# Mutating a nanobody against an N-acetyltransferase domain-containing protein

The target, an N-acetyltransferase domain-containing protein: MITYEIARNYDIEKIIEVFESSGIIRPTKEKERIRSMFENANLIYFAYNNGELIGLARCVTDFSYCCYLSDLAVKKEYQKQGVGKKLIEKVREHIGEKVSLILLAANSAMNYYPKIDFEKADNAFIIKRKS

The starting nanobody, numbered sequentially along its chain: EVQLVESGGGQVETGGSLRLSCQASGSLSSLRYMAWFRQRPGKEREFVATIIISSGVTTYGSSVKGRFTISRDNAKSTVYLQMNSLKPEDTAVYYCYAQGKGYVSWGQGTQVTVSS

Modelled complex:
């Protein structure tokens, strides 16, 4: 049974397993950087299958105007089963209707997010991180 | 890390009201936000309400919006959940939650039972 919970603790090793299984590119060899990412984010939902961490949504938000969904990752064997959609629903319920939910889609996910209510933003600009 | 103690749970009839309290062991100013979650019988723990400590901004789950109000008293290091117009589906264990920098804290939970 898959459950969806706000983060209770930050098991960095299990988080890295999710990132690596999911195919999302994150600096998983820099454990202290991963720890800093999770310690300094303020809205994180985890998905569990019978106690096993299988997915996550990590956000930074002011709870008033904007919420940036930086990481949406689901272990490969659990992909395409609605886990990512459910994680996003938990985030949306928590931040409410007055807060924009913003993300940058991987090229492979460009057709996924419109199916779950995201609009393309034609006015976005980025200065990319170099590492 | 702060410790959280909930109180105010109990049994109430449909349409009634209850006020839950959550007292933190230290100043609320050390926290990013506090929240209430609940776990209904046979269900996963779900979001109920959040209050941002510095600003007082609140957010509510769709099933409780308009009926529940979260508030705080910084002098007493306490967060409240005023629950009005209670329904049988509000029967749950209610948990207080606090997020500080790099950690979270949960209370032990308080039972709310709404009878028909």
């Amino acid at each position: 049974m898959i459950t969806y919970e706000i983060a209770r603790n930050y098991d960095i090793e299990k988080i890295i397993e999710v990132f690596e299984s999911s195919g999302i590119i994150r600096p998983t060899k820099e454990k202290e950087r991963i720890r800093s990412m999770f310690e300094n984010a303020n809205l994180i939902y985890f998905a569990y299958n019978n106690g096993e961490l299988i997915g996550l949504a990590r956000c930074v938000t002011d709870f008033s105007y904007c919420c940036y969904l930086s990481d949406l990752a689901v272990k490969k064997e659990y992909q395409k089963q609605g886990v990512g959609k459910k994680l996003i629903e938990k985030v949306r319920e928590h931040i409410g209707e007055k807060v924009s939910l913003i993300l940058l889609a991987a090229n492979s996910a460009m057709n996924y997010y419109p199916k779950i209510d995201f609009e393309k933003a034609d006015n976005a600009f980025i200065i990319k991180r170099k590492s | 890390e702060v410790q959280l103690v909930e109180s105010g749970g109990g049994q109430v009839e449909t349409g009634g009201s209850l006020r839950l309290s959550c007292q933190a062991s230290g100043s609320l100013s050390s926290l990013r936000y506090m929240a209430w979650f609940r776990q209904r019988p046979g269900k996963e723990r779900e979001f109920v309400a959040t209050i941002i400590i510095s600003s007082g901004v609140t957010t509510y789950g769709s099933s409780v919006k308009g009926r529940f109000t979260i508030s705080r008293d910084n002098a007493k290091s306490t967060v409240y959940l005023q629950m009005n117009s209670l329904k049988p589906e509000d029967t749950a264990v209610y948990y207080c939650y606090a997020q500080g920098k790099g950690y979270v804290s949960w209370g032990q939970g308080t039972q709310v039972t709404v009878s028909s």

All structures and binding outcomes here are computed predictions, not measurements.

## Step 1: R32->W + Y33->W

In the binder's CDR1, R32 hydrogen-bonds to the target backbone at E39 and A41, while Y33 bonds to it at N42 and rests against target F63. What is the binding outcome of making both tryptophan?

A predicted improvement, and this variant becomes the parent sequence. W32 lies against target N40 and N42, while W33 keeps the tyrosine's contacts and adds target I6 and H94. Binder Q99 shifts from target N42 to Y10. The broad rings probably bury more surface, though neither mutation can be credited alone.

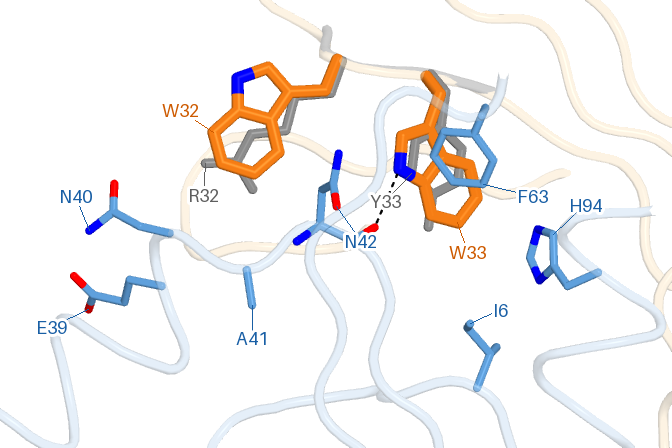
R32->W + Y33->W (old side chains gray, new orange) beside target I6, N40, N42, F63 and H94 (blue). Only one of the repeated predictions is pictured each time, with dashes for its possible hydrogen bonds; the text goes by what most predictions agree on, which may be fewer bonds.

## Step 2: K101->R

Binder K101, in CDR3, only grazes target E39 and N40. Should arginine here bind worse than the parent sequence?

No, predicted binding is about the same, and K101 stays. Arginine makes a salt bridge with E39 and a hydrogen bond to N40, which may only repay the cost of shedding water.

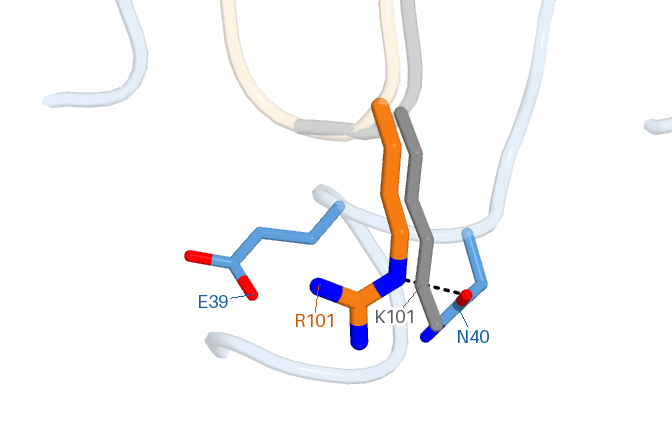
K101->R beside target E39 and N40.

## Step 3: W33->S + Y97->E

Binder W33 contacts target I6, N42, F63 and H94, and Y97 in CDR3 also leans on I6. Do serine and glutamate in their places weaken the interaction?

Yes, the predicted loss is large, and both mutations are dropped. No reliable bound arrangement emerges. Replacing aromatic rings with polar groups plausibly strips the cover from I6, but the separate effects are unknown.

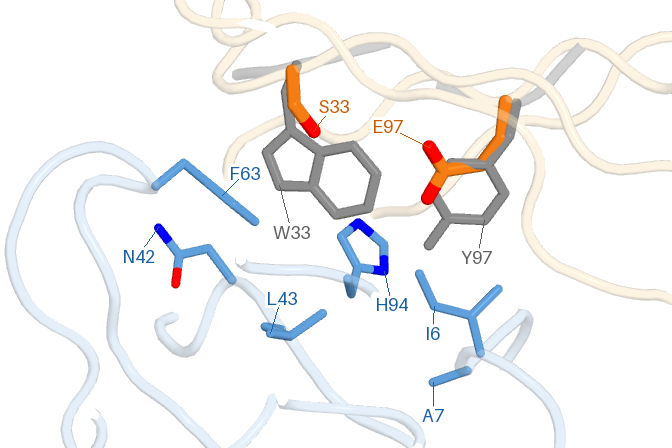
W33->S + Y97->E with target I6, N42, F63 and H94.

## Step 4: V57->T

Binder V57, in CDR2, brushes target F63 and S64. How would you characterise the outcome of threonine here?

Predicted binding is essentially unchanged, and V57 stays. The similarly shaped threonine still skims F63, and such a light contact probably makes its hydroxyl matter little.

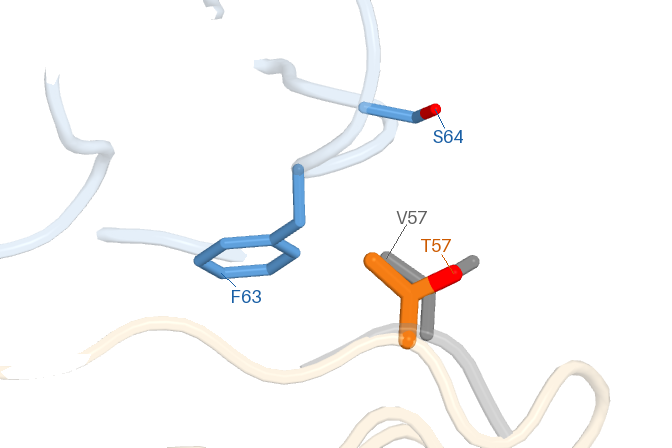
V57->T near target F63 and S64.

## Step 5: Q99->R

Binder Q99, in CDR3, hydrogen-bonds to target Y10. Can I order the arginine variant without worrying about losing binding?

Yes, binding is expected to hold steady, though Q99 is retained. Arginine bonds instead to the target backbone at F38 and A41, apparently an even trade.

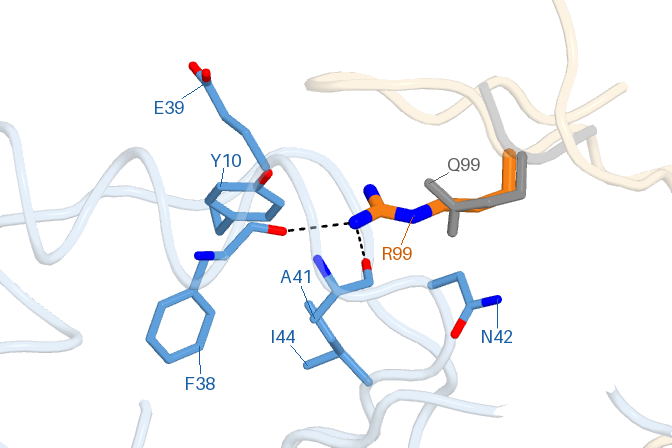
Q99->R among target Y10, F38 and A41.

## Step 6: W32->L

Binder W32 lies against target N40 and N42. Is it true that leucine would leave binding unaffected?

No, predicted binding drops, so W32 stays. Leucine scarcely reaches N42, and binder T59 loses its hydrogen bond to the backbone of target H94. A broad, flat ring probably covers the asparagines better than a branched chain.

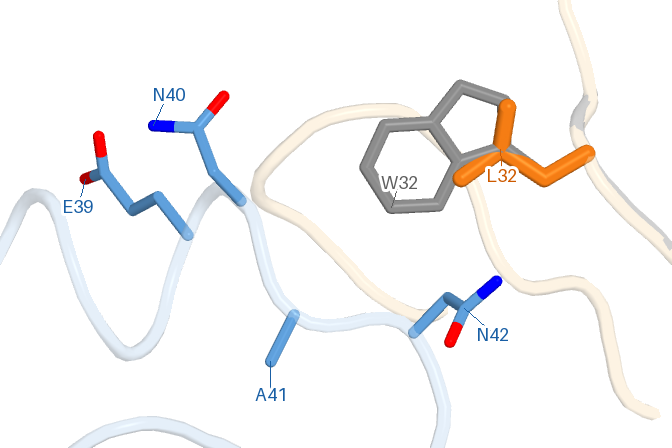
W32->L beside target E39, N40, A41 and N42.

## Step 7: I52->V

Binder I52, in CDR2, sits against target F63. What comes of shortening it to valine?

A predicted improvement, and V52 joins the parent sequence. Valine keeps the F63 contact, and binder V57 now settles against that ring too. The trim may let the loop fit more closely.

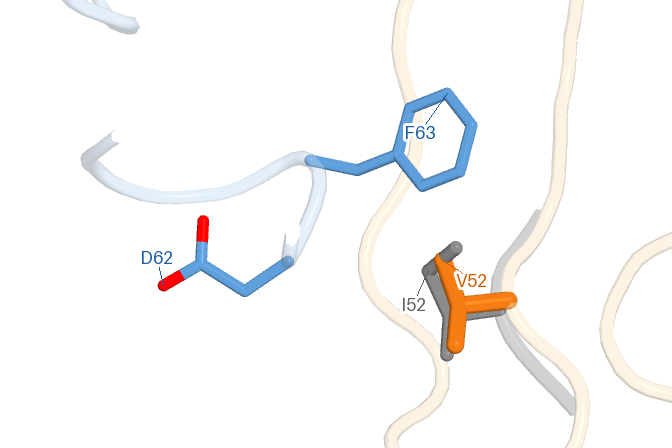
I52->V with target D62 and F63.

## Step 8: V52->K

Binder V52 makes a nonpolar contact with target F63. Should a lysine variant bind worse than the parent sequence?

Yes, it is predicted to be far worse, and V52 stays. The variant cannot be placed confidently on the target. Burying a charge against the phenyl ring is the likely problem.

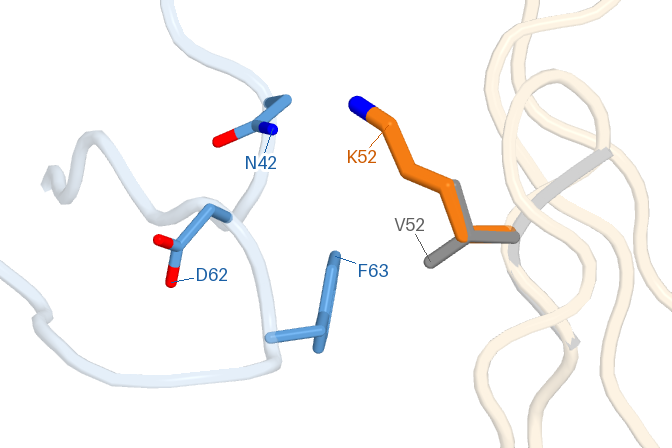
V52->K, laid onto the parent's pose, near target N42, D62 and F63.

## Step 9: W32->F + V57->T

Binder W32 covers target N40 and N42, and binder V57 now rests on target F63 and S64. Do phenylalanine and threonine weaken the interaction?

Yes, the modelled interaction weakens, and neither is kept. F32 retains only N42 and T57 hardly meets F63, although binder Q99 gains contact with N42. Either mutation could be responsible, since V57->T was neutral only in a design where that position was less engaged.

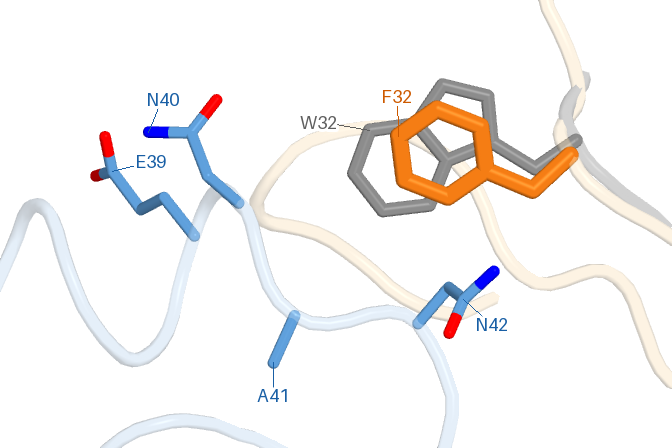
W32->F beside target N40 and N42.

## Step 10: V104->G

Binder V104, in CDR3, presses against target A7 and R8. How would you characterise the effect of removing its side chain?

Predicted binding improves, and G104 enters the parent sequence. Its backbone hydrogen-bonds to the backbone of R8. Binder framework residues gain too: W106 meets R8, and E44 forms salt bridges with target K86 and K90. Glycine probably lets the chains approach more closely.

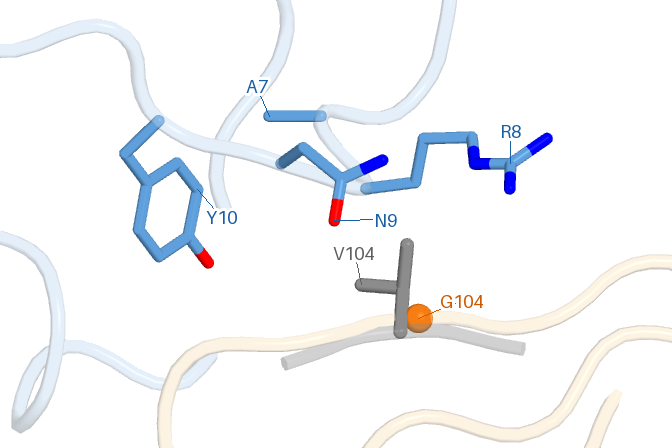
V104->G along target A7, R8, N9 and Y10.

## Step 11: K101->N

Binder K101 still has only glancing contact with target E39 and N40. Can I order the asparagine variant without risking binding?

No, predicted binding falls sharply, so K101 stays. Asparagine grazes the same residues, while binder E44 loses its salt bridge to target K86. The local contacts do not explain so large a drop. Positive charge near E39 may matter, which would fit the tolerance of arginine.

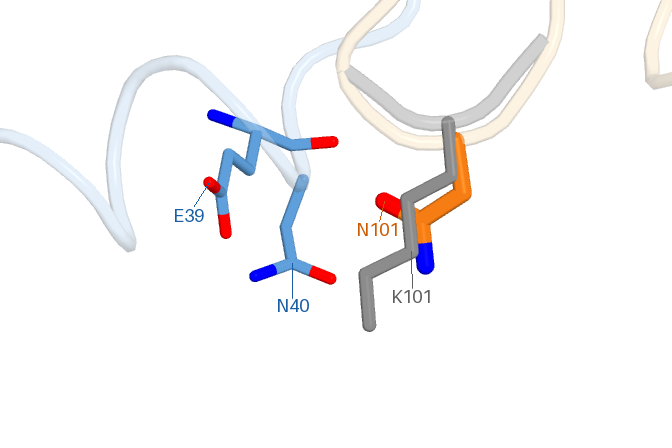
K101->N beside target E39 and N40.

## Step 12: W32->F + V52->M

Binder W32 contacts target N40 and N42, and binder V52 contacts target F63. Would phenylalanine and methionine leave binding unaffected?

Yes, essentially so in the prediction, and the parent sequence stands. F32 loses N40, while M52 reaches target D62 as well as F63. Binder T50 and K101 gain contact with target F63 and E39 respectively, so gains may offset losses. Binder E44 again loses target K86, suggesting that this alone does not explain step 11.

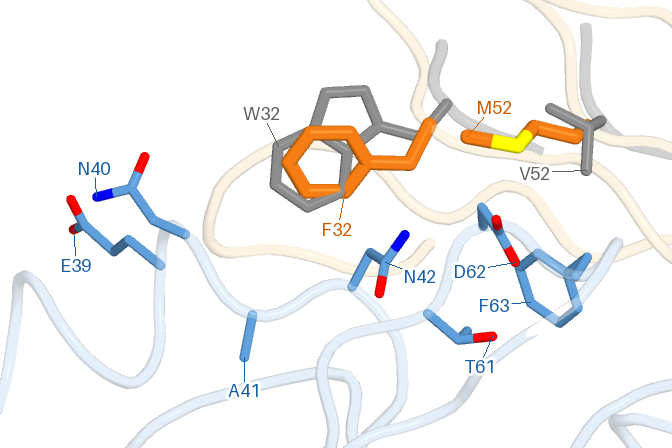
W32->F + V52->M with target N40, N42, D62 and F63.

## Step 13: G104->K

Binder G104 pairs backbone to backbone with target R8. Does lysine here weaken the interaction?

Yes, severely in the prediction, and G104 stays. No dependable complex is modelled. A long side chain probably blocks the close approach and brings positive charge near R8.

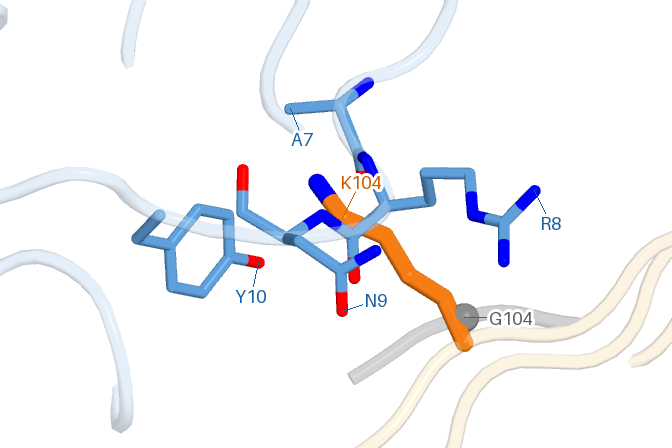
G104->K, laid onto the parent's pose, along target A7 to Y10.

## Step 14: T50->L + Y103->L

Binder T50, in CDR2, hydrogen-bonds to target H94, while Y103 in CDR3 brushes target R8. How would you describe the outcome of leucine at both?

Predicted binding is greatly impaired, and both are discarded. L50 touches target F63 and H94 without the hydrogen bond, and L103 meets target N9. Binder F37 gains H94, but binder T59 loses its bond to the H94 backbone and binder E44 its bridge to target K86. Lost polar contacts may outweigh the added packing, though neither mutation is isolated.

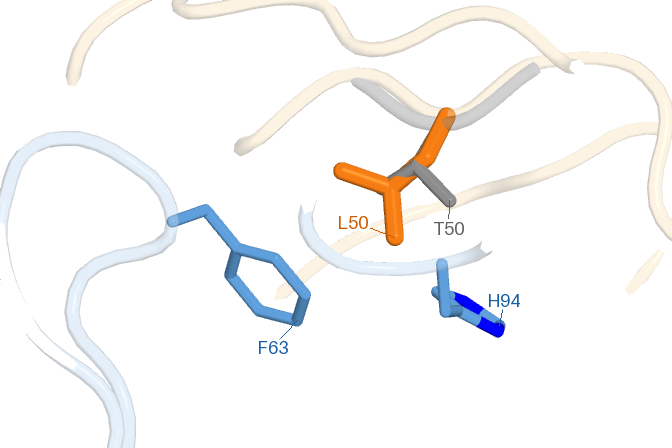
T50->L beside target F63 and H94.

## Step 15: T50->V

Valine keeps the shape of binder T50 but replaces the hydroxyl that bonds to target H94. Can I order it without worrying about binding?

No, binding is expected to drop, and T50 stays. Valine merely rests against H94, and binder T59 again loses its bond to that residue's backbone. The hydroxyl seems important, consistent with the leucine variant.

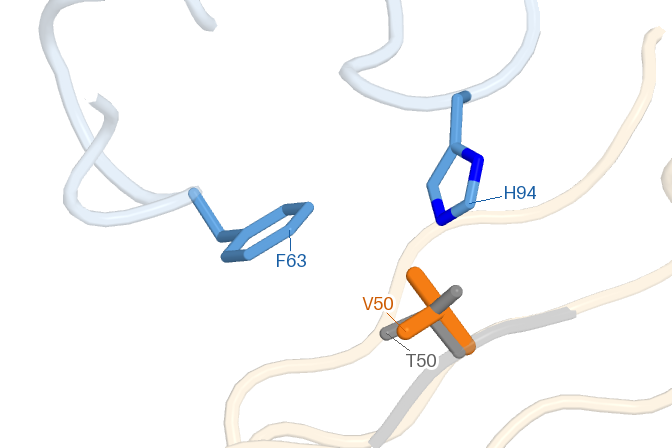
T50->V beside target F63 and H94.

## Step 16: G102->M

Binder G102, in CDR3, lies just within reach of target R8, Y10 and E39. Is it true that methionine would make no difference?

No, predicted binding drops, so G102 stays. Methionine retains only a faint contact with E39. The loop may need glycine's flexibility or small size.

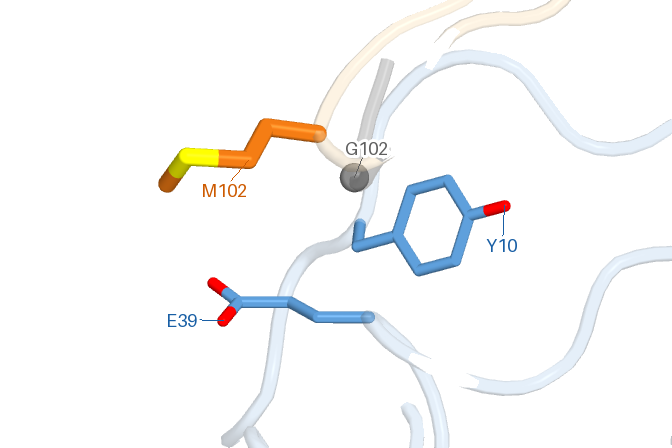
G102->M near target Y10 and E39.

## Step 17: T59->F

Binder T59, in CDR2, nestles against target F63 and I95 and hydrogen-bonds to the H94 backbone. What is the outcome of phenylalanine here?

A large predicted reduction, and T59 stays. Phenylalanine keeps only F63. Binder V57 loses contact with that ring, and binder S62 loses a backbone hydrogen bond to target E93. The bulky replacement has no hydroxyl and probably pushes its neighbours off the target.

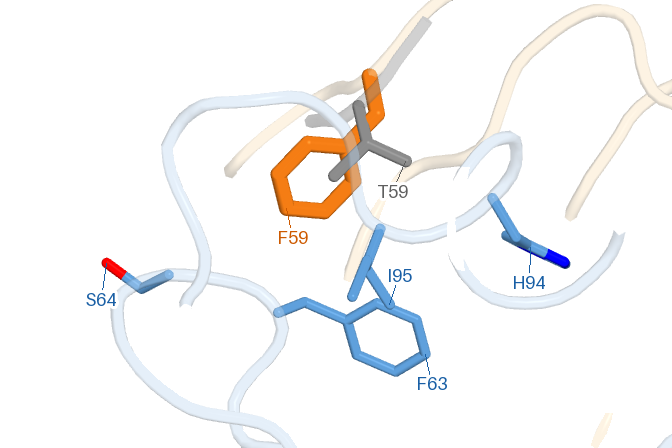
T59->F among target F63, S64, H94 and I95.

## Step 18: Q99->R

In the current parent sequence, binder Q99 only skims target A7, Y10 and N42. Should arginine bind worse in this setting?

No, predicted binding is again about the same, and Q99 stays. Arginine lies against Y10 and hydrogen-bonds to it and to the backbone of target A41. Desolvating and ordering the long side chain may cancel the gain.

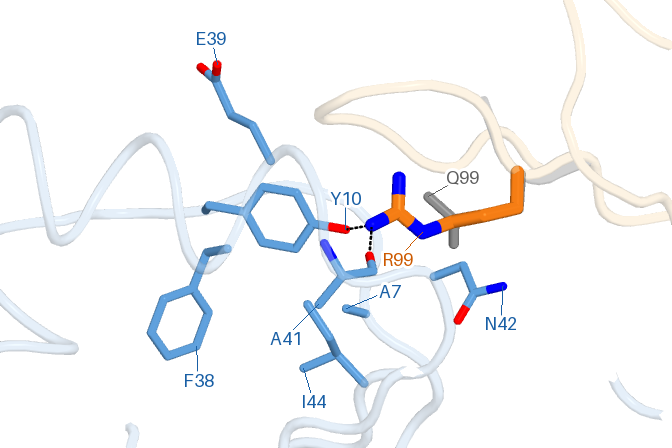
Q99->R among target A7, Y10, A41 and N42.

## R32->W + Y33->W + I52->V + V104->G

The best design carries these mutations and is predicted to bind far better than the starting nanobody.

Its sequence: EVQLVESGGGQVETGGSLRLSCQASGSLSSLWWMAWFRQRPGKEREFVATIVISSGVTTYGSSVKGRFTISRDNAKSTVYLQMNSLKPEDTAVYYCYAQGKGYGSWGQGTQVTVSS

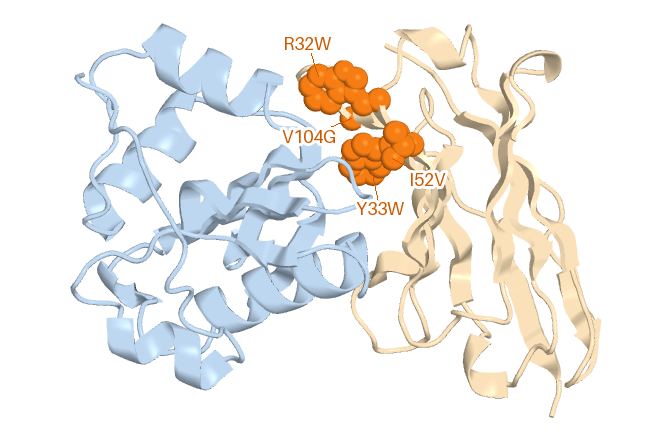
The final complex, with the target pale blue, the binder pale orange and the mutated side chains as orange spheres.

## What this target wants from a binder

The predictions favor aromatic cover for target I6, supplied by binder W33, F37, Y97 and W106, and a broad ring at binder 32 over target N40 and N42. Around target F63 they favor nonpolar side chains at binder 52 and 57, with valine at both in the best design. Target H94 suits small hydrogen-bonding partners, binder T50 and T59, while glycine at binder 104 allows backbone pairing with target R8. In the binder framework, F47 and S62 engage target E93, and E44 pairs with target K86 and K90.

The predictions also favor keeping a positive charge at binder 101 and glycine at 102. They disfavor lysine at 52 or 104, leucine at 32, losing the hydroxyl at 50, a bulky ring at 59, and removing the rings at 33 and 97 together. Extra polar contacts from arginine at 99 or 101 bring no clear predicted gain.